# Nanobody changes against a TetR family regulator

The target is a TetR family transcriptional regulator from Rhodobacterales.

Target sequence: MASNREARKEDLRERLITVTSAQIATRGLAHLKAREITAEAGCALGALYTAFGDLDELVMRANTRTLADLRAALEPVGADAPPVERLQAQTRAYIAFASDRPKEWAALFEFQLAPEKPLPDWMRTEQEALMALIALPLSQVFPALGQEALMIRVRTFFGAVQGAVQLALQDRFIAVPRAQLDAEMSDLVLALCRGFPA

Starting nanobody (numbered sequentially, like the target, with no antibody scheme): EVQLVESGGGLVQPGGSLRLSCAASGRTFSIDHIGWFRQAPGQEREFVALITLDSGSTDYSDSAKGRFTISRDNAKNTVYLQMNSLKPEDTGVYFCAAYTTDGGWKDYWGQGTQVTVSS

Modelled complex:
Amino acid sequence: MASNREARKEDLRERLITVTSAQIATRGLAHLKAREITAEAGCALGALYTAFGDLDELVMRANTRTLADLRAALEPVGADAPPVERLQAQTRAYIAFASDRPKEWAALFEFQLAPEKPLPDWMRTEQEALMALIALPLSQVFPALGQEALMIRVRTFFGAVQGAVQLALQDRFIAVPRAQLDAEMSDLVLALCRGFPA
Amino acid sequence: EVQLVESGGGLVQPGGSLRLSCAASGRTFSIDHIGWFRQAPGQEREFVALITLDSGSTDYSDSAKGRFTISRDNAKNTVYLQMNSLKPEDTGVYFCAAYTTDGGWKDYWGQGTQVTVSS
Repeated sequence: MASNREARKEDLRERLITVTSAQIATRGLAHLKAREITAEAGCALGALYTAFGDLDELVMRANTRTLADLRAALEPVGADAPPVERLQAQTRAYIAFASDRPKEWAALFEFQLAPEKPLPDWMRTEQEALMALIALPLSQVFPALGQEALMIRVRTFFGAVQGAVQLALQDRFIAVPRAQLDAEMSDLVLALCRGFPA
Repeated sequence: EVQLVESGGGLVQPGGSLRLSCAASGRTFSIDHIGWFRQAPGQEREFVALITLDSGSTDYSDSAKGRFTISRDNAKNTVYLQMNSLKPEDTGVYFCAAYTTDGGWKDYWGQGTQVTVSS
């Protein structure tokens, strides 16, 4: 009895996460509605709250699946290439991911935890795995950096690319047009690799 | 943008009753449903009951069914939890939470009110 109840609860949790991810993909985070999620998952509204005592966890679980998909898209890219070429290829793959799955990508940045809530270990682990994919080629470009400085450089590179990509995909009038975005970001990555002091 | 204040907690003997209130203020027109949750010391917060503000549909946890009744007064922006046949295992801090449909996936929580069921 207890093991059957636990299995049904875990099955419900997985269905709710899958439905949430699908509705983020089609509607975006801003238009999620608990009633529509539970209706599609085939459960009562109260069952959502029984399965997830914190609704933030449901969204974070969906976002973690998006992060895992992003990691899978970036991991093989440019693996045998020189490090600057690998960074450029990863940048193109990132832009492609964000362009192909714009609402799931946007949800990663739109979601905000209350300041007092810690980031769950399972989400931190996925974020760290993503950063490691960038850190490896960057460590080859800047071999004299210690680990702390390297991770700051990783965040600098990501932030520079992300800023331009976010403006472009939000169709802001000051953004690099989508048609030039890939080339401009490849040039930016190269310039940053050449311009930073070791 | 939504503030919630719980009241009505206290000390009661087993078998007794309490009525909790959850008064909402701010952007109350955006609230889809209000729920009650409880947390005993050292335990995770658990769902107790909810009510939708448009239709008045209710849902209850297994532990609440048959003993607790959730209701609403939309004119006062207040939701009530009538708790009957209270047991020592009902002891905990009771929180109300409001789920809104404007501005994305957001919920708002009150500070909680203590319920103690003890001889």

All structures and outcomes here are computed predictions, with no experiment to confirm them.

## Trial 1: T52I and L53F

Together, T52I and L53F have essentially no predicted effect on binding. Both sit in the nanobody's CDR2. T52 rests against target R35, and isoleucine keeps that contact while also reaching target L45. A nonpolar side chain is a reasonable neighbor for leucine, but the extra contact brings no evident gain. Position 53 makes no consistent target contact as either leucine or phenylalanine. The starting design remains the baseline.

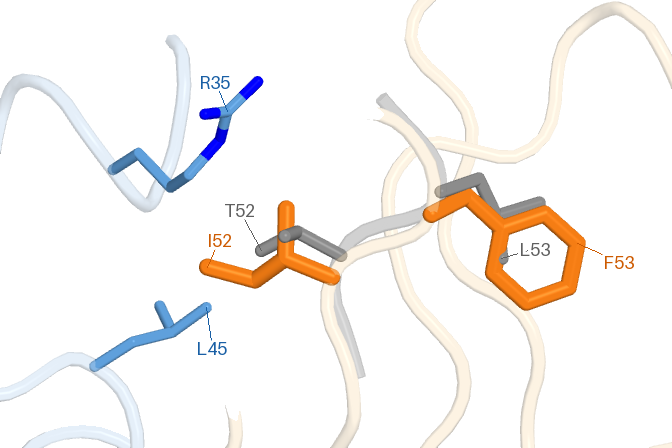
T52I and L53F near target R35 and L45, with old side chains in gray, new ones in orange and target residues in blue. These views use one predicted model apiece and draw its polar contacts as dashes; the description keeps to bonds found in a majority of the models.

## Trial 2: D59T and Y99T

After D59T and Y99T, the modelled interface is less stable. In CDR2, D59 lies against target G46 and hydrogen-bonds to its backbone. Threonine keeps the contact but loses the bond.

In CDR3, Y99 packs against target A34 and L55. The much smaller threonine gives up both for a hydrogen bond to target Y49, and nanobody W105 also loses touch with A34. One new polar contact probably cannot repay these losses, though the blame cannot be divided between the changes. Neither is kept.

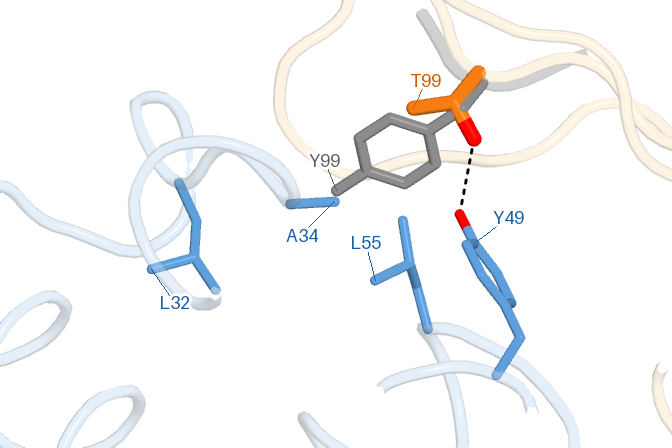
Y99T, shown with target L32, A34, Y49 and L55.

## Trial 3: D59I and T101V

Judged against the baseline, the variant with D59I and T101V has a far looser predicted hold on the target. The model cannot place it with confidence, so there are no new contacts to read.

Isoleucine's side chain cannot reproduce the hydrogen bond from D59 to the target's G46 backbone, whereas T101 in CDR3 only grazes target A30. That makes D59I the likelier culprit, but it is not tested alone. Both changes are dropped.

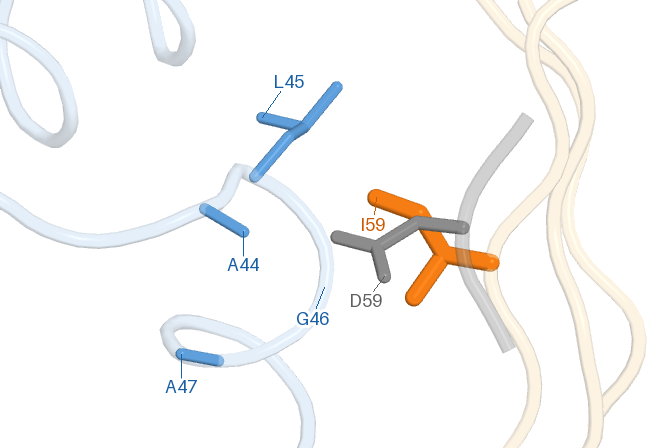
D59I, shown with target A44, L45, G46 and A47.

## Trial 4: H33N

The predicted effect of H33N on binding is strongly unfavorable. H33, in CDR1, does two jobs: its ring packs against target L45 and Y49, and it hydrogen-bonds to Y49. Asparagine can sometimes mimic histidine's hydrogen bonding, but it has no ring to offer, and no reliable binding geometry emerges. This single change suggests that the interface depends on histidine's shape as well as its polarity. H33 stays.

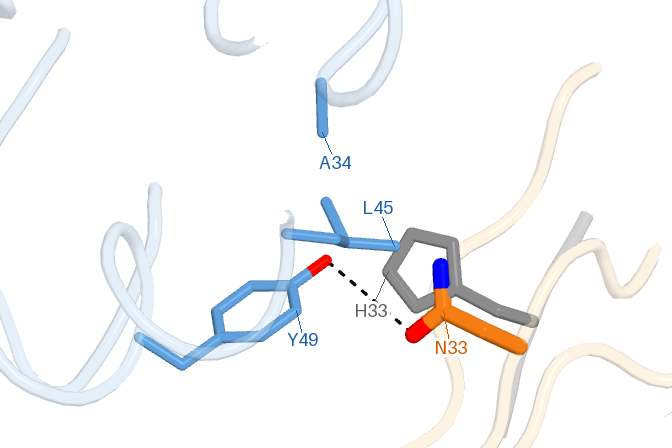
H33N, shown with target A34, L45 and Y49.

## Trial 5: T52I

With T52I alone, the modelled interface is about as stable as before. Isoleucine again adds target L45 to the existing contact with R35. Meanwhile, nanobody D54 loses its salt bridge to R35. The gain and loss may cancel, or both may be minor. The baseline keeps T52.

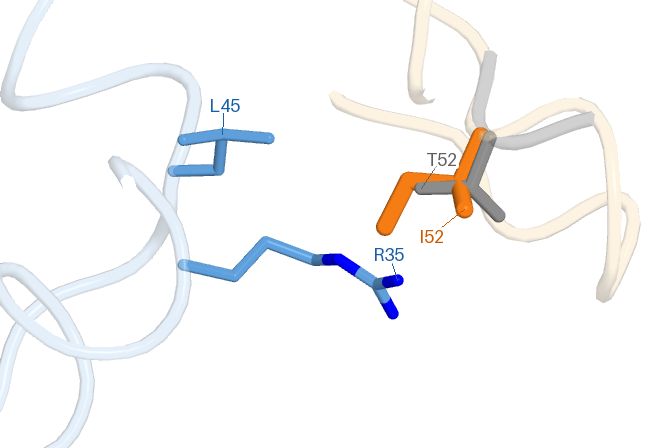
T52I, shown with target R35 and L45.

## Trial 6: H33D

Compared with the baseline, the H33D variant is predicted to hold the target far more loosely. Aspartate removes the ring that meets target L45 and Y49, and the complex can no longer be modelled with confidence. A negative charge is a poor match for those largely nonpolar surfaces. However, neutral asparagine fares badly too, so losing the ring is the simpler explanation for both. The change is discarded.

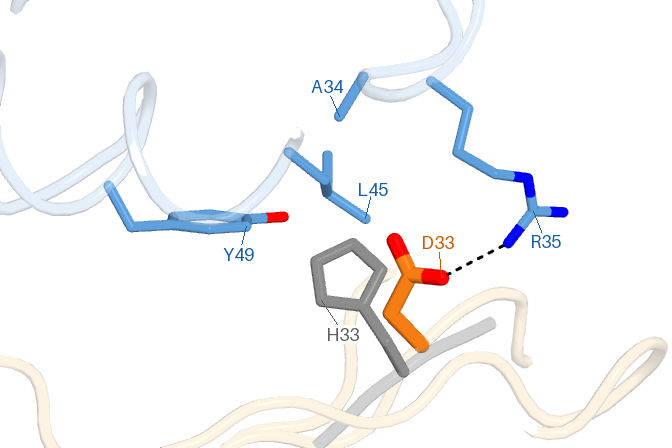
H33D, shown with target A34, R35, L45 and Y49.

## Trial 7: T101S

T101S has no appreciable effect on predicted binding. Serine is threonine minus a methyl group, and with it the faint contact between this CDR3 position and target A30 disappears. That contact apparently contributes little, as is common at the rim of an interface. The baseline is unchanged.

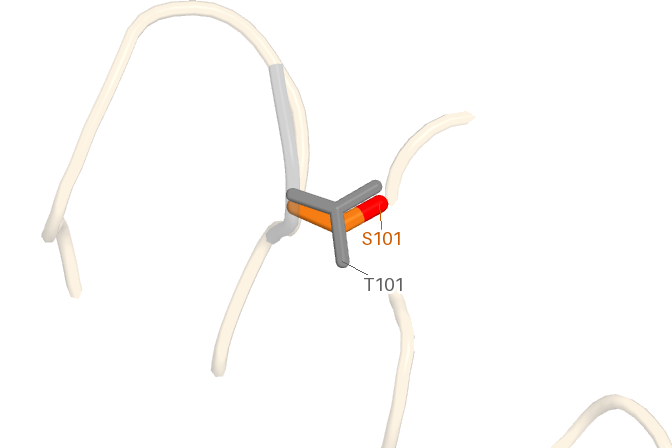
T101S, with no target residue close enough to be drawn.

## Trial 8: L50Y and D107S

The computed interface after L50Y and D107S is less stable. L50, in CDR2, packs against target L45 and Y49. The larger tyrosine keeps L45 but trades Y49 for G46, while nanobody D59 loses both its packing and its hydrogen bond at G46. The ring may be crowding D59 out.

In CDR3, D107 sits close to target D56, another negative charge. Serine removes that repulsion and only brushes D56. This ought to help, but any benefit is hidden in the combined result. Neither change is carried forward.

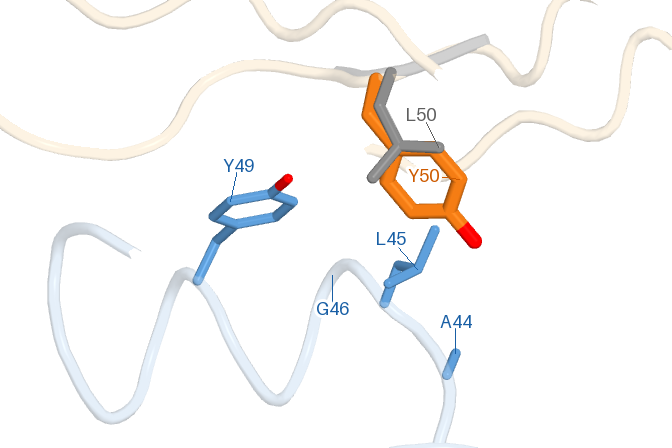
L50Y, shown with target A44, L45, G46 and Y49.

## Trial 9: D54A and T101L

Against the baseline, the variant carrying D54A and T101L has a looser predicted grip. Nanobody D54, in CDR2, forms a salt bridge with target R35, while alanine makes no lasting target contact. Nanobody T52 picks up a hydrogen bond to R35. At 101, leucine loses the light touch on target A30 and finds no other partner.

Removing a negative charge beside R35 is a plausible cause. Still, trial 5 loses the same salt bridge without a net penalty, and T101L may contribute. The baseline stays as it is.

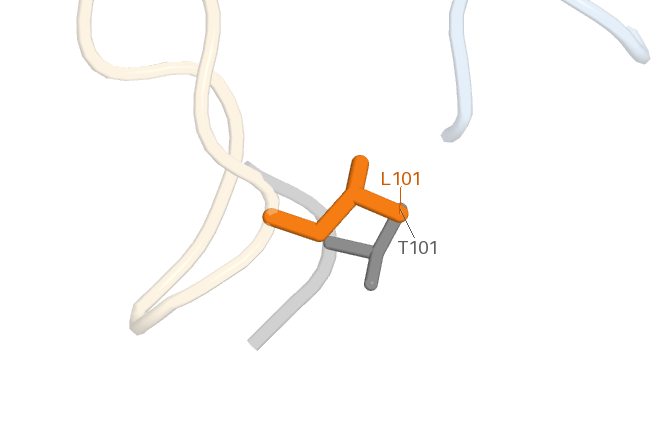
T101L, with no target residue near enough to appear.

## Trial 10: W105Y and D107Q

The predicted effect of W105Y and D107Q on binding is favorable. In CDR3, W105 covers target L32, K33, A34, I37, L55 and V59, and hydrogen-bonds to the L55 backbone. Tyrosine sits differently: it keeps L55 and V59, reaches L29 and F111, and bonds to the backbone of target Q112.

Glutamine at 107 removes the negative charge beside target D56 and lightly touches target Y49, D54 and L55. Nanobody D59 also gains a hydrogen bond to the target's L45 backbone. Relief of charge repulsion is an appealing explanation, but this trial cannot separate it from the repacking at 105. Both changes enter the new baseline.

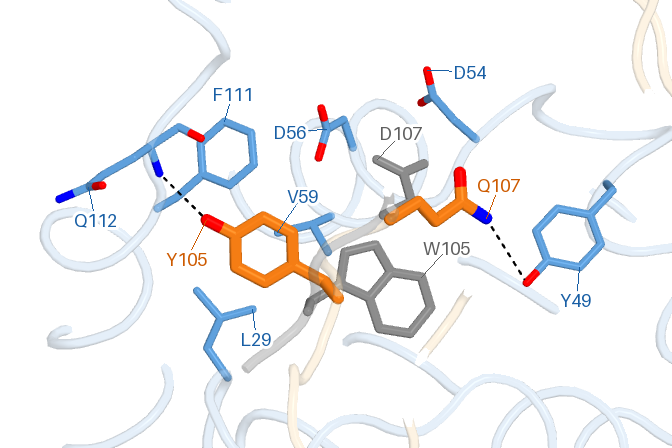
W105Y and D107Q, shown with target L29, Y49, D54, D56, V59, F111 and Q112.

## Trial 11: H33D and T52I

After H33D and T52I, the modelled interface is far less stable. The baseline's contacts from H33 to target L45 and Y49, and from T52 to R35, give way to an uncertain arrangement. On the starting design, T52I alone is neutral and H33D alone is very damaging, so H33D is probably responsible. Neither is adopted.

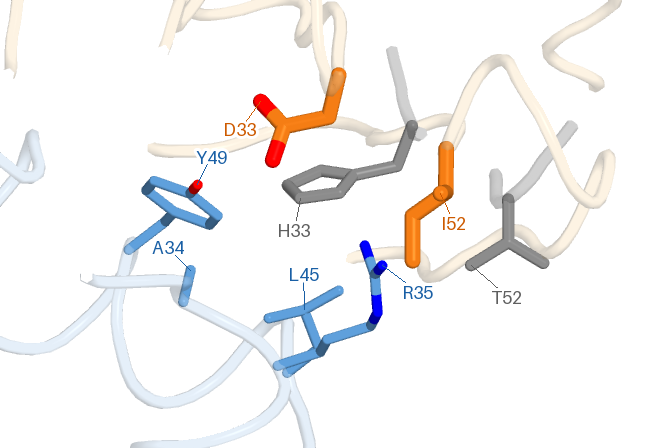
H33D and T52I, shown with target A34, R35, L45 and Y49.

## Trial 12: Q107Y

Judged against the baseline, the Q107Y variant's predicted hold is firmer. Where glutamine only skims target Y49, D54 and L55, tyrosine packs against all three. It also hydrogen-bonds to Y49 and to the L55 backbone. A broad, uncharged ring with a polar tip seems well suited to this mixed surface.

Other contacts adjust. Nanobody Y105 leaves target L29 and F111 to pack against and hydrogen-bond with D56. Nanobody D32, in CDR1, exchanges packing on target R35 for a backbone hydrogen bond to it. As the only change, Q107Y earns the credit and joins the baseline.

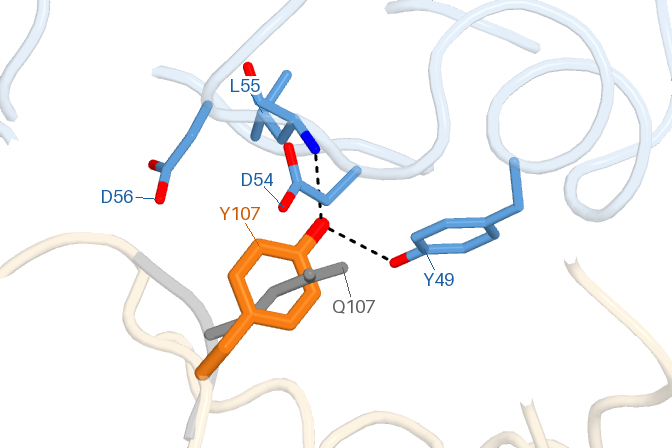
Q107Y, shown with target Y49, D54, L55 and D56.

## Trial 13: S55N and Y107Q

S55N and Y107Q together have an unfavorable predicted effect on binding. Nanobody position 55, in CDR2, has no stable target contact as serine or asparagine. Returning to glutamine at 107 replaces tyrosine's packing and hydrogen bonds with glancing contacts to target D54, L55 and D56.

Nanobody Y105 returns to target L29 and F111, Y99 gives up target A34 and gains Y49, and D32 loses its backbone bond to R35. Since this largely reverses trial 12, Y107Q is the likely cause. The baseline keeps S55 and Y107.

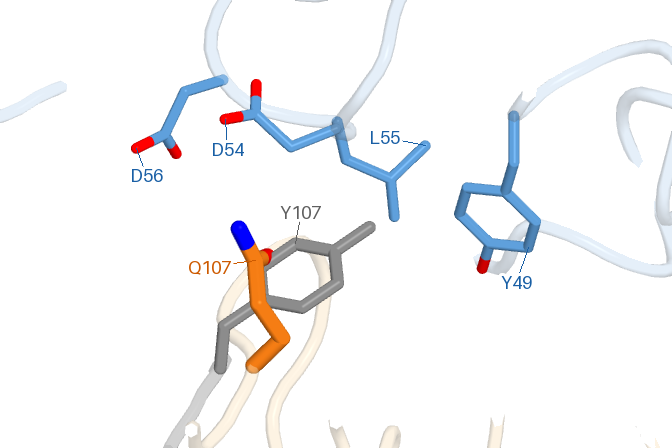
Y107Q, shown with target Y49, D54, L55 and D56.

## Trial 14: H33D

With H33D on the current baseline, the computed interface is much less stable. Histidine's packing on target L45 and Y49 and its bond to Y49 are removed, and again no trustworthy placement results. Even with Y107 also engaging Y49, the nanobody appears to need this ring. H33 is retained.

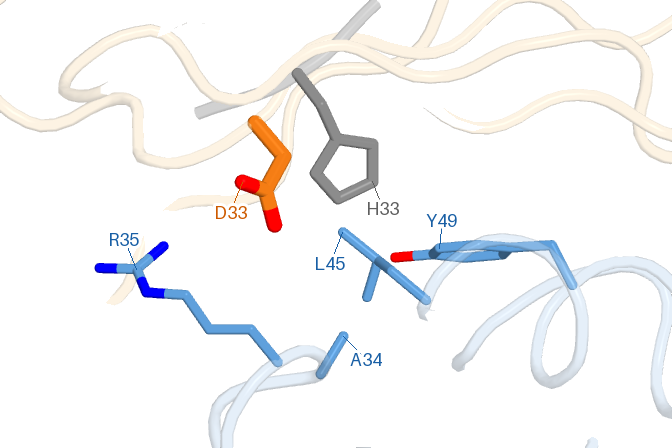
H33D, shown with target A34, R35, L45 and Y49.

## Trial 15: T52I and Y105W

Relative to the baseline, the variant with T52I and Y105W is predicted to hold about equally well. Isoleucine once more contacts target L45 as well as R35. Tryptophan keeps target L55 and V59, gives up tyrosine's packing and hydrogen bond at D56, and reaches L32 and F111. Nanobody D32 loses its backbone bond to R35.

Given T52I's earlier neutrality, position 105 probably accepts either aromatic residue. That hints that the gain in trial 10 owes more to D107Q, without proving it. Neither change is kept.

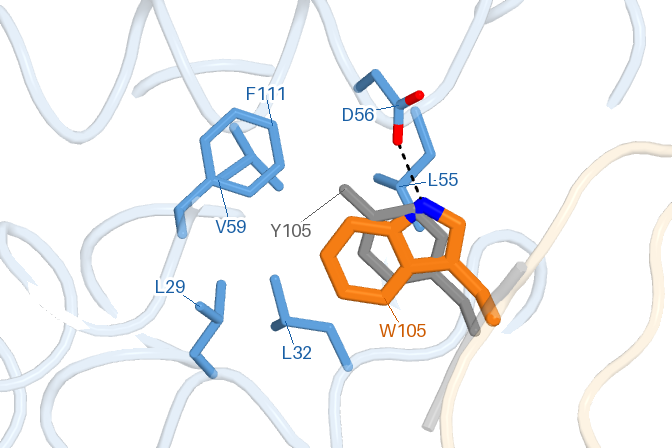
Y105W, shown with target L29, L32, L55, D56, V59 and F111.

## The final design and what this target favors

The best design comes from trial 12 and differs from the start by W105Y and D107Y. Its interface is modelled with confidence, and its predicted binding is far better than the starting nanobody's.

Final sequence: EVQLVESGGGLVQPGGSLRLSCAASGRTFSIDHIGWFRQAPGQEREFVALITLDSGSTDYSDSAKGRFTISRDNAKNTVYLQMNSLKPEDTGVYFCAAYTTDGGYKYYWGQGTQVTVSS

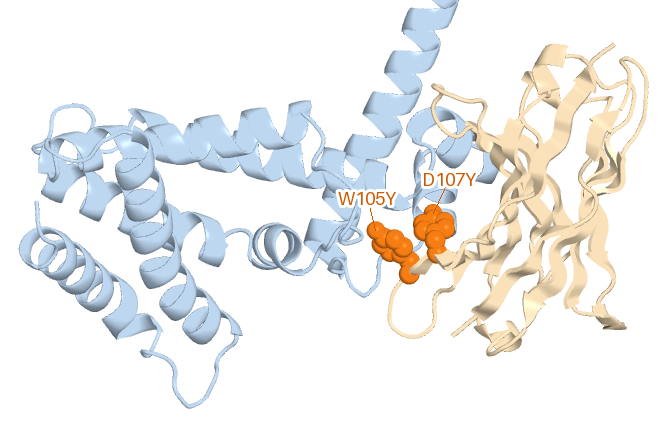
The final complex, with the target in pale blue, the nanobody in pale orange and side chains that differ from the start as orange spheres.

The predictions favor surrounding target Y49 with rings and nonpolar side chains. Nanobody H33, L50 and Y107 do this alongside the untested framework residues F37 and F47. Histidine at 33 and tyrosine at 107 have the clearest support, and both combine packing with a hydrogen bond to Y49. Around target L55, the models favor aromatic residues: tyrosine at 99 and either tyrosine or tryptophan at 105.

The favored polar contacts are nanobody D59 bonding to the target's G46 backbone, and nanobody D32 and D54 forming salt bridges with target R35. Support for D54, D59, L50 and Y99 comes from paired changes, and D32 is never varied. The changes tried at nanobody positions 52, 53, 55 and 101 show no benefit.

Above all, the predictions argue against replacing H33 with a small polar or acidic residue. More tentatively, they discourage extra bulk at 50, a smaller residue at 99, loss of the aspartates at nanobody 54 and 59, and a negative charge at 107 beside the target's D56.